# Design review: a nanobody against a Bacteroidota transposase

The starting design was a 121-residue nanobody set against the helices and a short strand of a Bacteroidota transposase, whose sequence here may be a single domain.

Target sequence: MKNLHDTLIEITKLTTRIETNYPELYLYLDETPMTIPANNHPDIGIKAMKDYLETLKQLLKHHIETYKNKG

Starting nanobody: QVQLQESGGGLVQAGGSLRLSCAASGTDSKIDMMGWYRQAPGKEREFVAAILHHILLIYADSVKGRFTISRDNAKNTVYLQMNSLKPEDTAVYYCAVIIIDEETNRLPEYWGQGTQVTVSS

Predicted structure:
């Protein structure tokens, strides 16, 4: 549970940052909701959550790069 | 002061359904994550389901396909629809919420007192 809960906290923190600071990206996330599994095993069962967290990081990185190029 | 009020627990036969509710009050802040955990006697508390705004739903493998989490932001309320209940689902179910304060980097979390769900064979 601890690793699962910590990962959930990280996802929540990043999503809230996106909602607050990058509303156009947040709107995209809100229009494409996802359902993912979790397992209470600390090592193996949170892969989908960690993959989602990495996806959020890459989406944010790309979004910021796109805004910088436009100007 | 954030306060959580859980309801909907009870006794039900295997195969039956229950709907849990948890209403959050005492805050003007947006509730970023709402979720459910459960604890059976003699076991560690385990994750059941969570909903993050409207963008992400997460289910434990043991409940996927049987339980559905949802939220009503106007009421700051999270729901857990539990179908096809099994004796293994017997536990105290706890509501949890996370409110993120980005200015302080604090991640306060709040827990309800729990509601008993008992599934008889």
């Amino acid at each position: 549970m601890k690793n699962l809960h910590d990962t959930l906290i990280e996802i929540t923190k990043l999503t809230t940052r996106i909602e607050t600071n990058y509303p156009e990206l947040y709107l995209y996330l809100d229009e494409t909701p996802m359902t993912i599994p979790a397992n209470n095993h600390p090592d193996i069962g949170i892969k989908a959550m960690k993959d989602y967290l990495e996806t959020l990081k890459q989406l944010l990185k790309h979004h910021i790069e796109t805004y910088k190029n436009k100007g | 002061q954030v306060q959580l009020q859980e309801s909907g627990g009870g006794l039900v036969q295997a195969g039956g359904s229950l709907r849990l509710s948890c209403a959050a009050s005492g805050t003007d802040s947006k509730i970023d994550m709402m979720g459910w955990y459960r604890q059976a006697p003699g076991k560690e508390r385990e994750f059941v389901a969570a909903i993050l705004h409207h963008i992400l739903l997460i289910y434990a493998d043991s409940v996927k396909g049987r339980f559905t989490i949802s939220r009503d932001n106007a009421k700051n309320t999270v729901y857990l629809q539990m179908n096809s209940l099994k004796p293994e689902d017997t536990a105290v179910y706890y509501c949890a919420v996370i409110i993120i304060d980005e200015e302080t980097n604090r991640l306060p979390e709040y827990w309800g007192q729990g509601t008993q769900v008992t599934v008889s064979s």

Every structure and binding effect described here was computed, not measured. Numbering is sequential along each chain and follows no antibody scheme.

The binder's CDR2, from I55 to Y59, paired backbone to backbone with target strand M34 to A38. CDR1 reached target L8, T16 and E19, while CDR3 ran along the helix from target H5 to R17. Framework residues met the target's N-terminus and its A38 to N40 stretch.

## I55Q + E109K

Binder I55 lay against target T15, Y26, L29 and D30, and binder E109 hydrogen-bonded to target H5. The variant was predicted to lower affinity sharply, so the start remained the running best. Q55 kept the backbone bond to target M34 but lost T15 and D30, and K109 found no steady partner. Either loss could have been responsible.

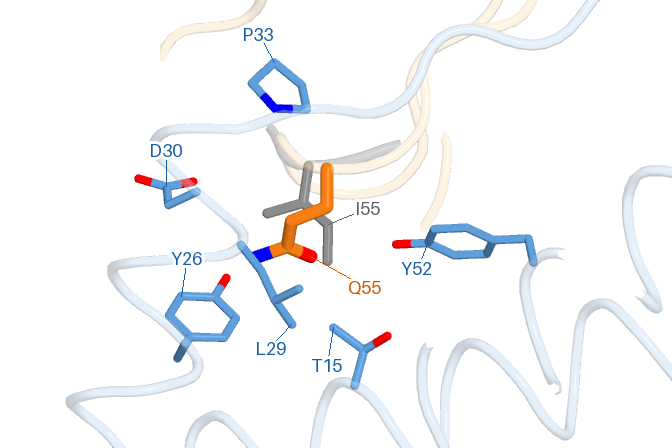
I55Q near target T15, Y26, L29 and D30, with the old side chain gray, the new one orange and target residues blue. Here and below, any dashes link polar atoms that lie close in one sampled model; the discussion ignores those that don't recur across predictions.

## I58G + I98L + I100T

Binder I58 rested on target I36 and M49, I98 grazed target H5, I9 and T12, and I100 met target T12 and K13. Predicted binding moved steeply downward. L98 settled against target I9 and T12, but G58 and T100 hardly reached the target. Giving up two isoleucines' hydrophobic packing probably outweighed that gain.

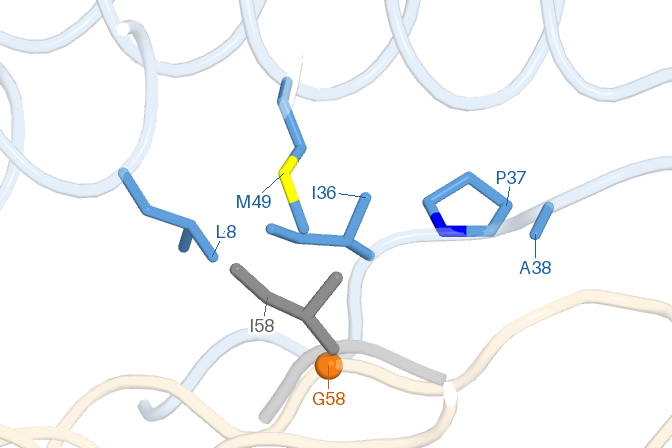
I58G beside target L8, I36 and M49.

## H53K

Binder H53 only brushed target T15, T16, E19 and Y26. What H53K produced was much weaker predicted binding. Lysine gained a hydrogen bond to target T16 and a salt bridge to target E19, but the nanobody shifted and its D32 lost its own bond to T16. The new pairings may have come at the expense of the wider fit.

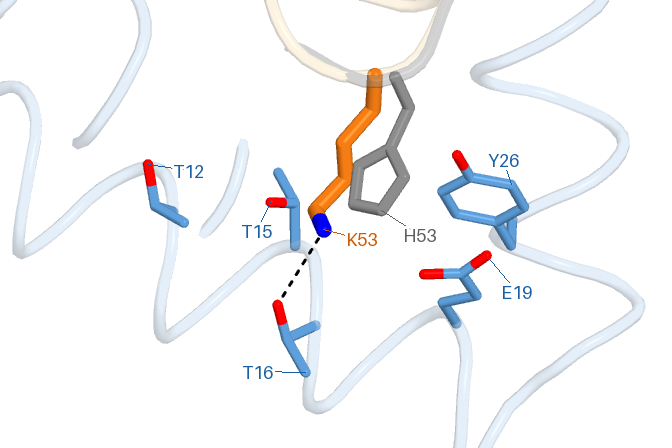
H53K among target T15, T16, E19 and Y26.

## Y59E

Binder Y59 leaned on target T35 and made backbone hydrogen bonds to target I36 and A38. With Y59E, predicted binding went up, and this became the running best. Glutamate kept the same contacts, so they do not explain the gain. Elsewhere, packing was redistributed, with binder M33 reaching target T12 and binder A50 reaching target L8.

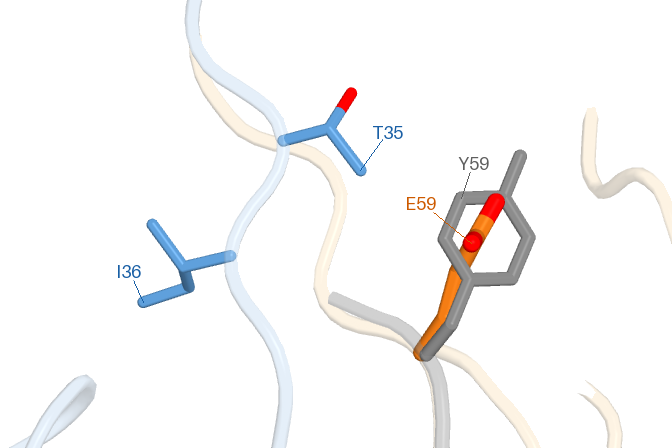
Y59E beside target T35 and I36.

## K30R + H54E + L57K

Binder K30 formed a salt bridge with target E19, H54 hydrogen-bonded to target D30, and L57 paired with the backbone of target M34 and I36. The computed effect on binding was strongly detrimental. R30 kept the bridge, but E54 lost its bond and K57 lost the I36 pairing. Placing a carboxylate near target D30 may have caused repulsion, though that edit was not isolated.

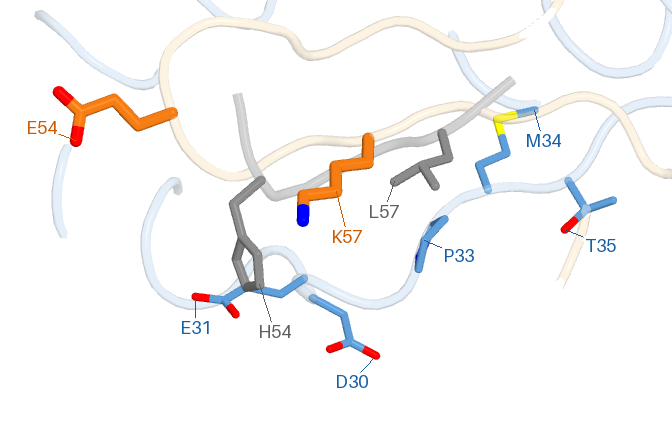
H54E + L57K near target D30, P33, M34 and T35.

## A50V + I98T

Binder A50 touched target L8, and binder I98 now touched target I9 and T12. This variant was predicted to be strongly affinity-lowering. It could not be placed reliably on the target, leaving its contacts unknown. Crowding at position 50 and added polarity at 98 were both plausible causes.

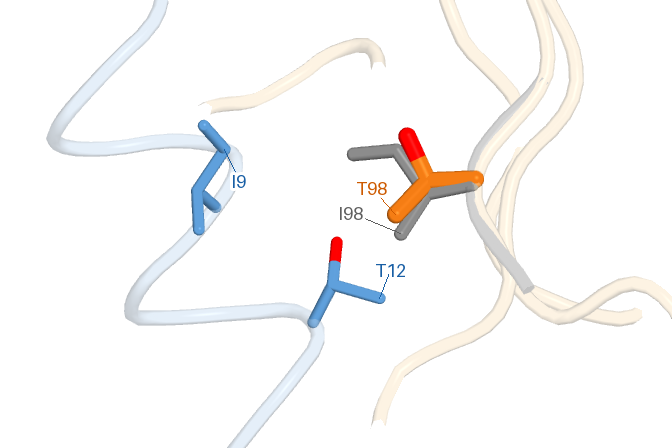
I98T near target I9 and T12, with the variant laid onto the earlier design's pose.

## M33I + L52V + L56R

Binder M33 contacted target L8 and T12, L52 met target I11 and T12, and L56 sat among target M34, I36 and Y52. The predicted direction for binding was sharply downward, and no trustworthy complex emerged. A charged arginine would probably suit that hydrophobic patch poorly, but the other edits may have contributed.

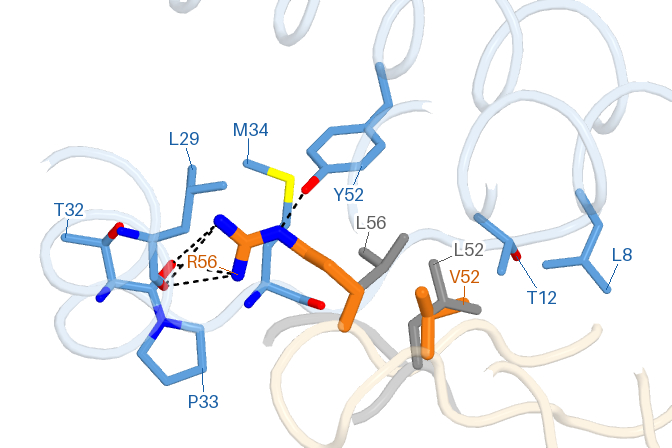
L52V + L56R near target L8, T12, M34 and Y52.

## M33T + H53L + I58L

Binder M33 lay on target L8 and T12, H53 skimmed the surface around target T16, and I58 met target I36 and M49. Together the edits produced far weaker modelled binding. The arrangement of the complex was too uncertain for contacts to supply a reason.

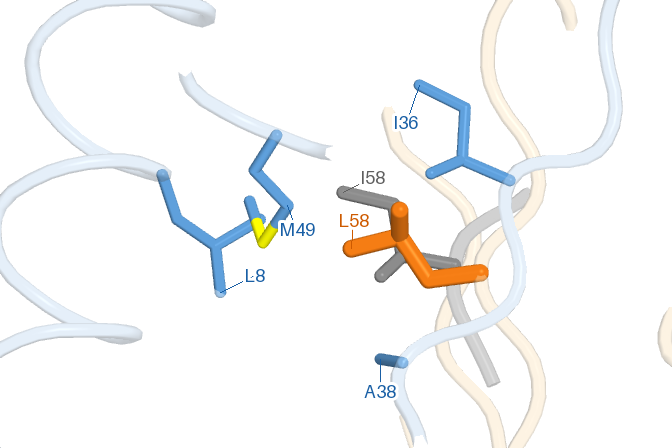
I58L beside target L8, I36, A38 and M49.

## D32S + L56F

Binder D32 hydrogen-bonded to target T16, close to the like charge of target E19, while L56 nestled against target M34, I36 and Y52. Expected binding went down steeply, with no dependable placement. Any relief of charge repulsion may have been outweighed by losing aspartate's bond or by the bulk of phenylalanine.

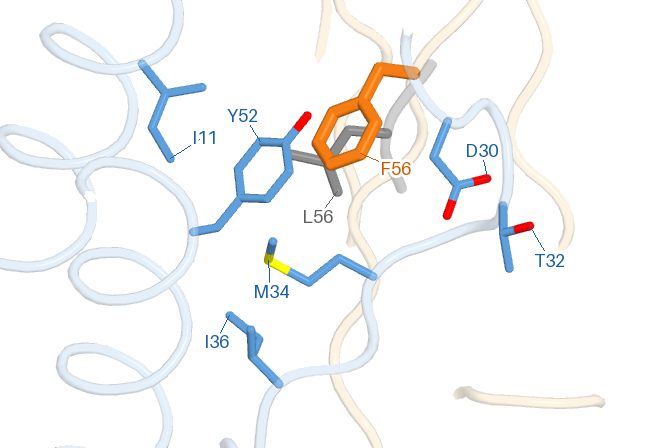
L56F among target I11, M34, I36 and Y52.

## H53V

Binder H53 made only glancing contact with target T15, T16, E19 and Y26. The predicted effect of H53V on binding was highly detrimental. Valine grazed just target E19 and Y26, and binder I55 lost target T15. These small changes hardly explain the drop. Since lysine also fared badly, histidine's flat, polar ring may have mattered.

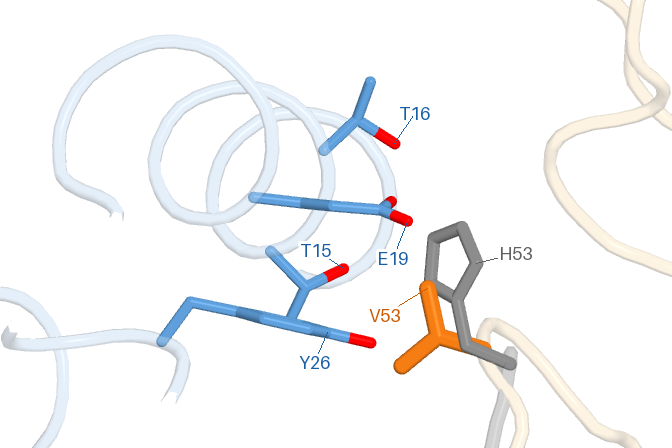
H53V facing target T15, T16, E19 and Y26.

## I58L + E109Q

Binder I58 pressed against target I36 and M49, and E109 hydrogen-bonded to target H5. The pair was computed to reduce affinity greatly and gave no reliable bound structure. Although both edits were conservative, isoleucine's branching, glutamate's charge or both were apparently important.

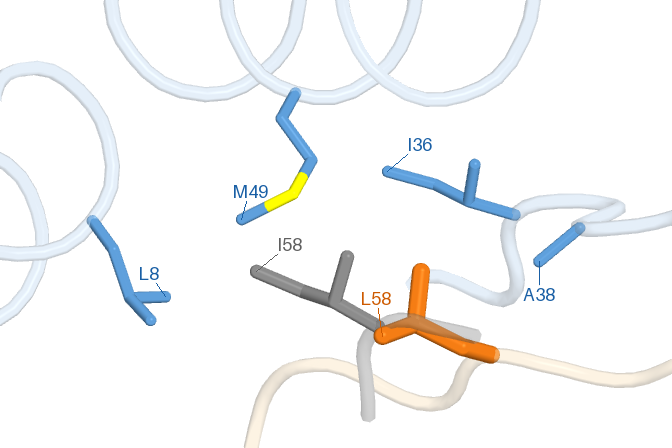
I58L with target L8, I36, A38 and M49.

## I55V + L57K + I100V

Binder I55 touched target T15, Y26, L29 and D30, L57 lay over target T35, and I100 now met target T16. Predicted binding moved upward, and all three edits joined Y59E in the running best. V55 gave up target T15, but the edited positions otherwise kept their contacts, including the strand pairing. Binder H53 gained a hydrogen bond to target T16, so the smaller side chains may have let neighbors settle closer. No single edit can be credited.

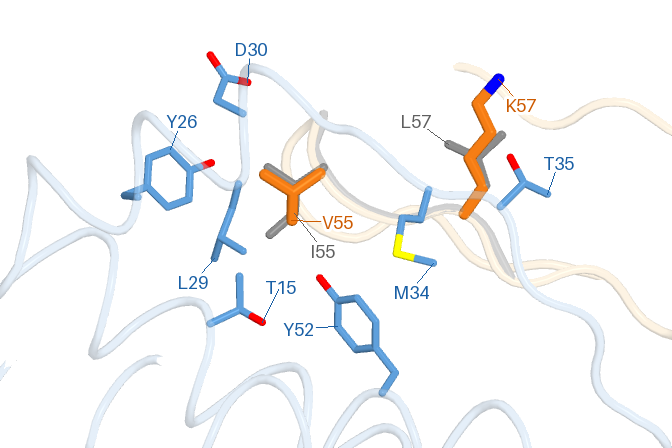
I55V + L57K near target Y26, L29, D30, M34 and T35.

## L52V + L107F

Binder L52 contacted target L8, I11 and T12, and L107 touched target K13. The pair produced tighter predicted binding and was carried into the running best. V52 met target T15 instead, F107 spanned target I9 and K13, and binder H53 added a hydrogen bond to target Y26. Broader coverage by the aromatic ring, repacking of CDR2 or both probably offset the loss of CDR3 hydrogen bonds to target K13 and T20.

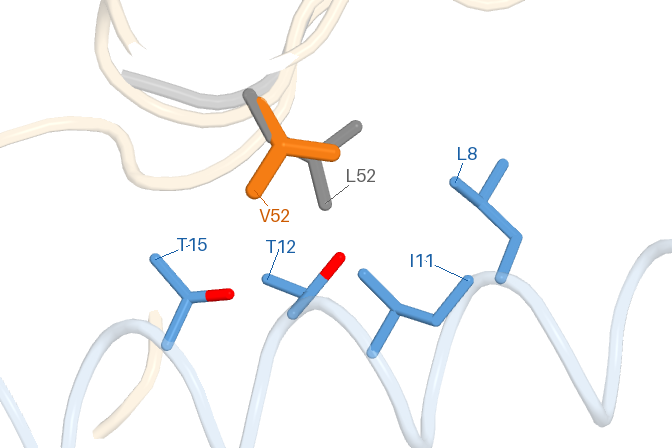
L52V beside target L8, I11, T12 and T15.

## E59Y + E102L

Binder E59 touched target T35 and paired with target I36 and A38, while E102 hydrogen-bonded to the backbone of target R17. Modelled binding went down sharply. L102 lay against target T16, R17 and T20, but its side chain could not hydrogen-bond. Y59 paired with target M34 and I36, and binder V55 lost its M34 bond. Both the altered strand alignment and the missing polar anchor may have hurt.

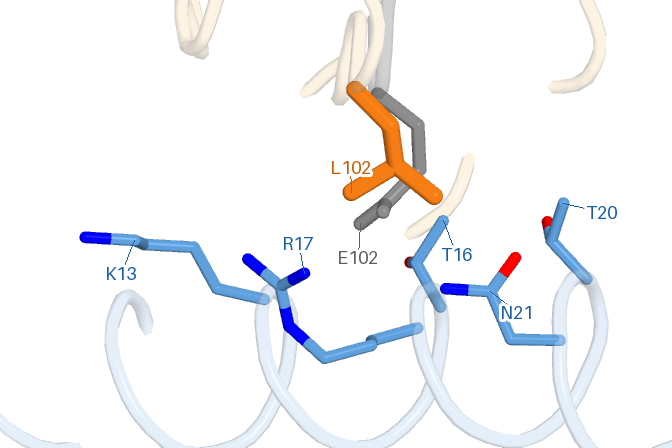
E102L near target T16, R17 and T20.

## A50W + I58L

Binder A50 sat against target L8, and I58 against target I36 and M49. The expected effect on binding was very unfavorable. W50 reached target L4, L8 and M49, and L58 kept both partners, but binder R45 and E109 lost packing with target M1 and H5, respectively. Tryptophan may have wedged the start of the helix away, though I58L was also suspect.

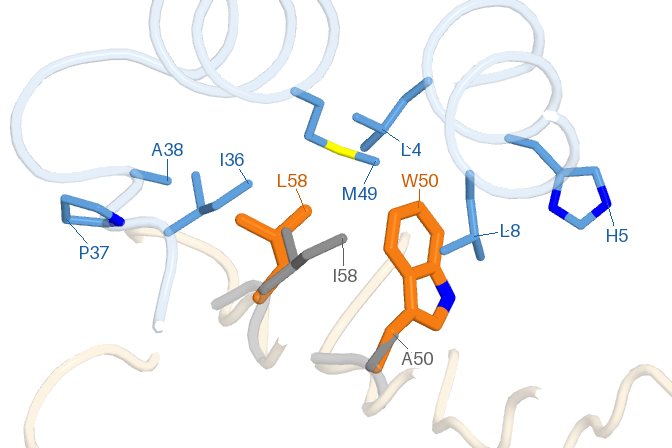
A50W + I58L among target L4, L8, I36 and M49.

## K57H + V100H + E109L

Binder K57 covered target T35, V100 met target T12, K13 and T16, and E109 hydrogen-bonded to target H5. The variant was predicted to cut affinity severely. H57 retained only its backbone bonds, H100 touched only target T16, and L109 met target H5 without a hydrogen bond. Thinner contact at all three sites probably added up.

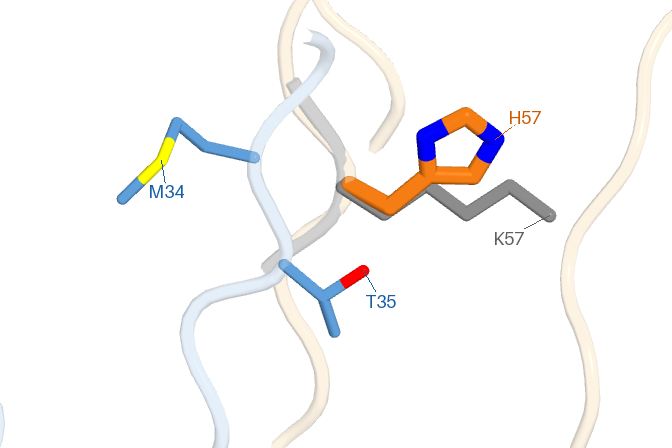
K57H beside target M34 and T35.

## I98V

Binder I98 rested on target I9. Predicted binding showed no clear movement, and the running best kept isoleucine. Valine still reached target I9, although binder V100 lost target T12. The extra methyl group seemed dispensable.

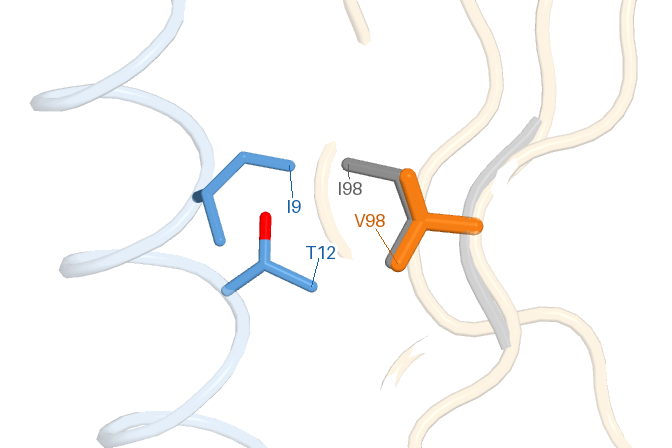
I98V beside target I9 and T12.

## E59Y

Binder E59 lay on target T35, with backbone bonds to target I36 and A38. Alone, E59Y produced weaker predicted binding and was not kept. Tyrosine again paired with target M34 and I36, while binder V55 lost target Y26, D30 and its M34 bond. Glutamate may have steadied the strand alignment, although the starting tyrosine had managed the same pairing as glutamate. The drop was smaller than with E59Y + E102L, suggesting that E102L carried its own cost.

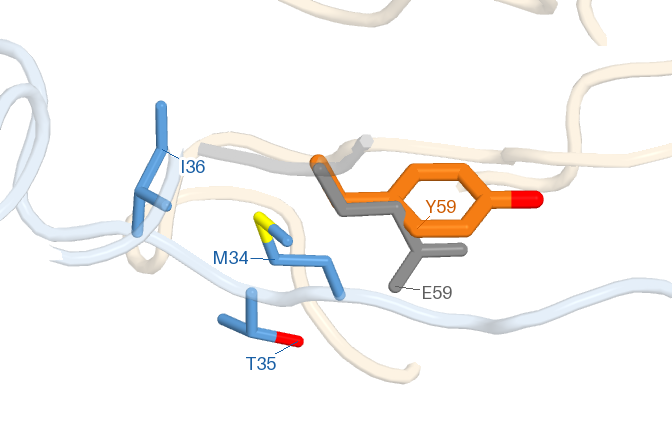
E59Y beside target M34, T35 and I36.

## The overall best design

The best design carried L52V + I55V + L57K + Y59E + I100V + L107F. It was predicted to bind far better than the start, with a confidently modelled interface.

Final nanobody: QVQLQESGGGLVQAGGSLRLSCAASGTDSKIDMMGWYRQAPGKEREFVAAIVHHVLKIEADSVKGRFTISRDNAKNTVYLQMNSLKPEDTAVYYCAVIIVDEETNRFPEYWGQGTQVTVSS

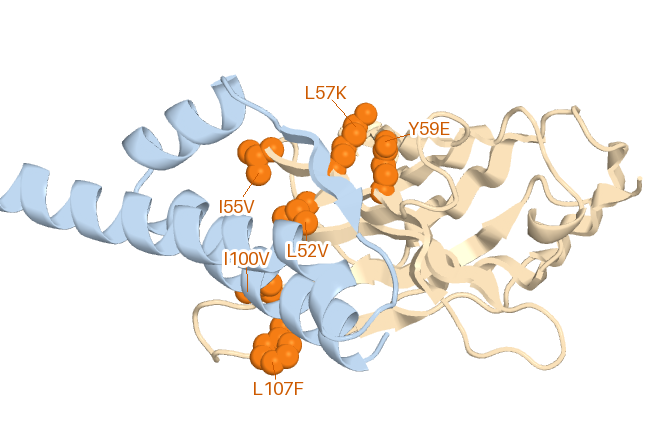
The final complex, with the target pale blue, the binder pale orange and side chains that differ from the start as orange spheres.

## What this target wants from a binder

The predictions favored a CDR2 whose backbone at 55, 57 and 59 paired with target M34, I36 and A38. Binder L56 and I58 supplied aliphatic packing against target M34, I36, M49 and Y52. Every variant altering either did much worse, though always alongside other edits. Single edits gave the firmest evidence: glutamate beat tyrosine at 59 in two backgrounds, and histidine beat lysine and valine at 53, where it eventually hydrogen-bonded to target T16 and Y26.

Against the helices, the predictions favored compact hydrophobic side chains at binder 50, 52, 55 and 100, methionine at 33, isoleucine or valine at 98, and phenylalanine at 107. The new valines and phenylalanine, like lysine at 57, were supported only in combinations. The favored designs also kept polar links from binder K30, D32, E102 and E109 to target E19, T16, R17 and H5, respectively.

With the same caution about grouped edits, the predictions argued against more bulk at binder 50, an acid at 54, charge or an aromatic ring at 56, even leucine at 58, and replacing glutamate at 102 or 109. Extra local contacts repeatedly failed to improve predicted binding when they came with a shifted pose or altered strand pairing.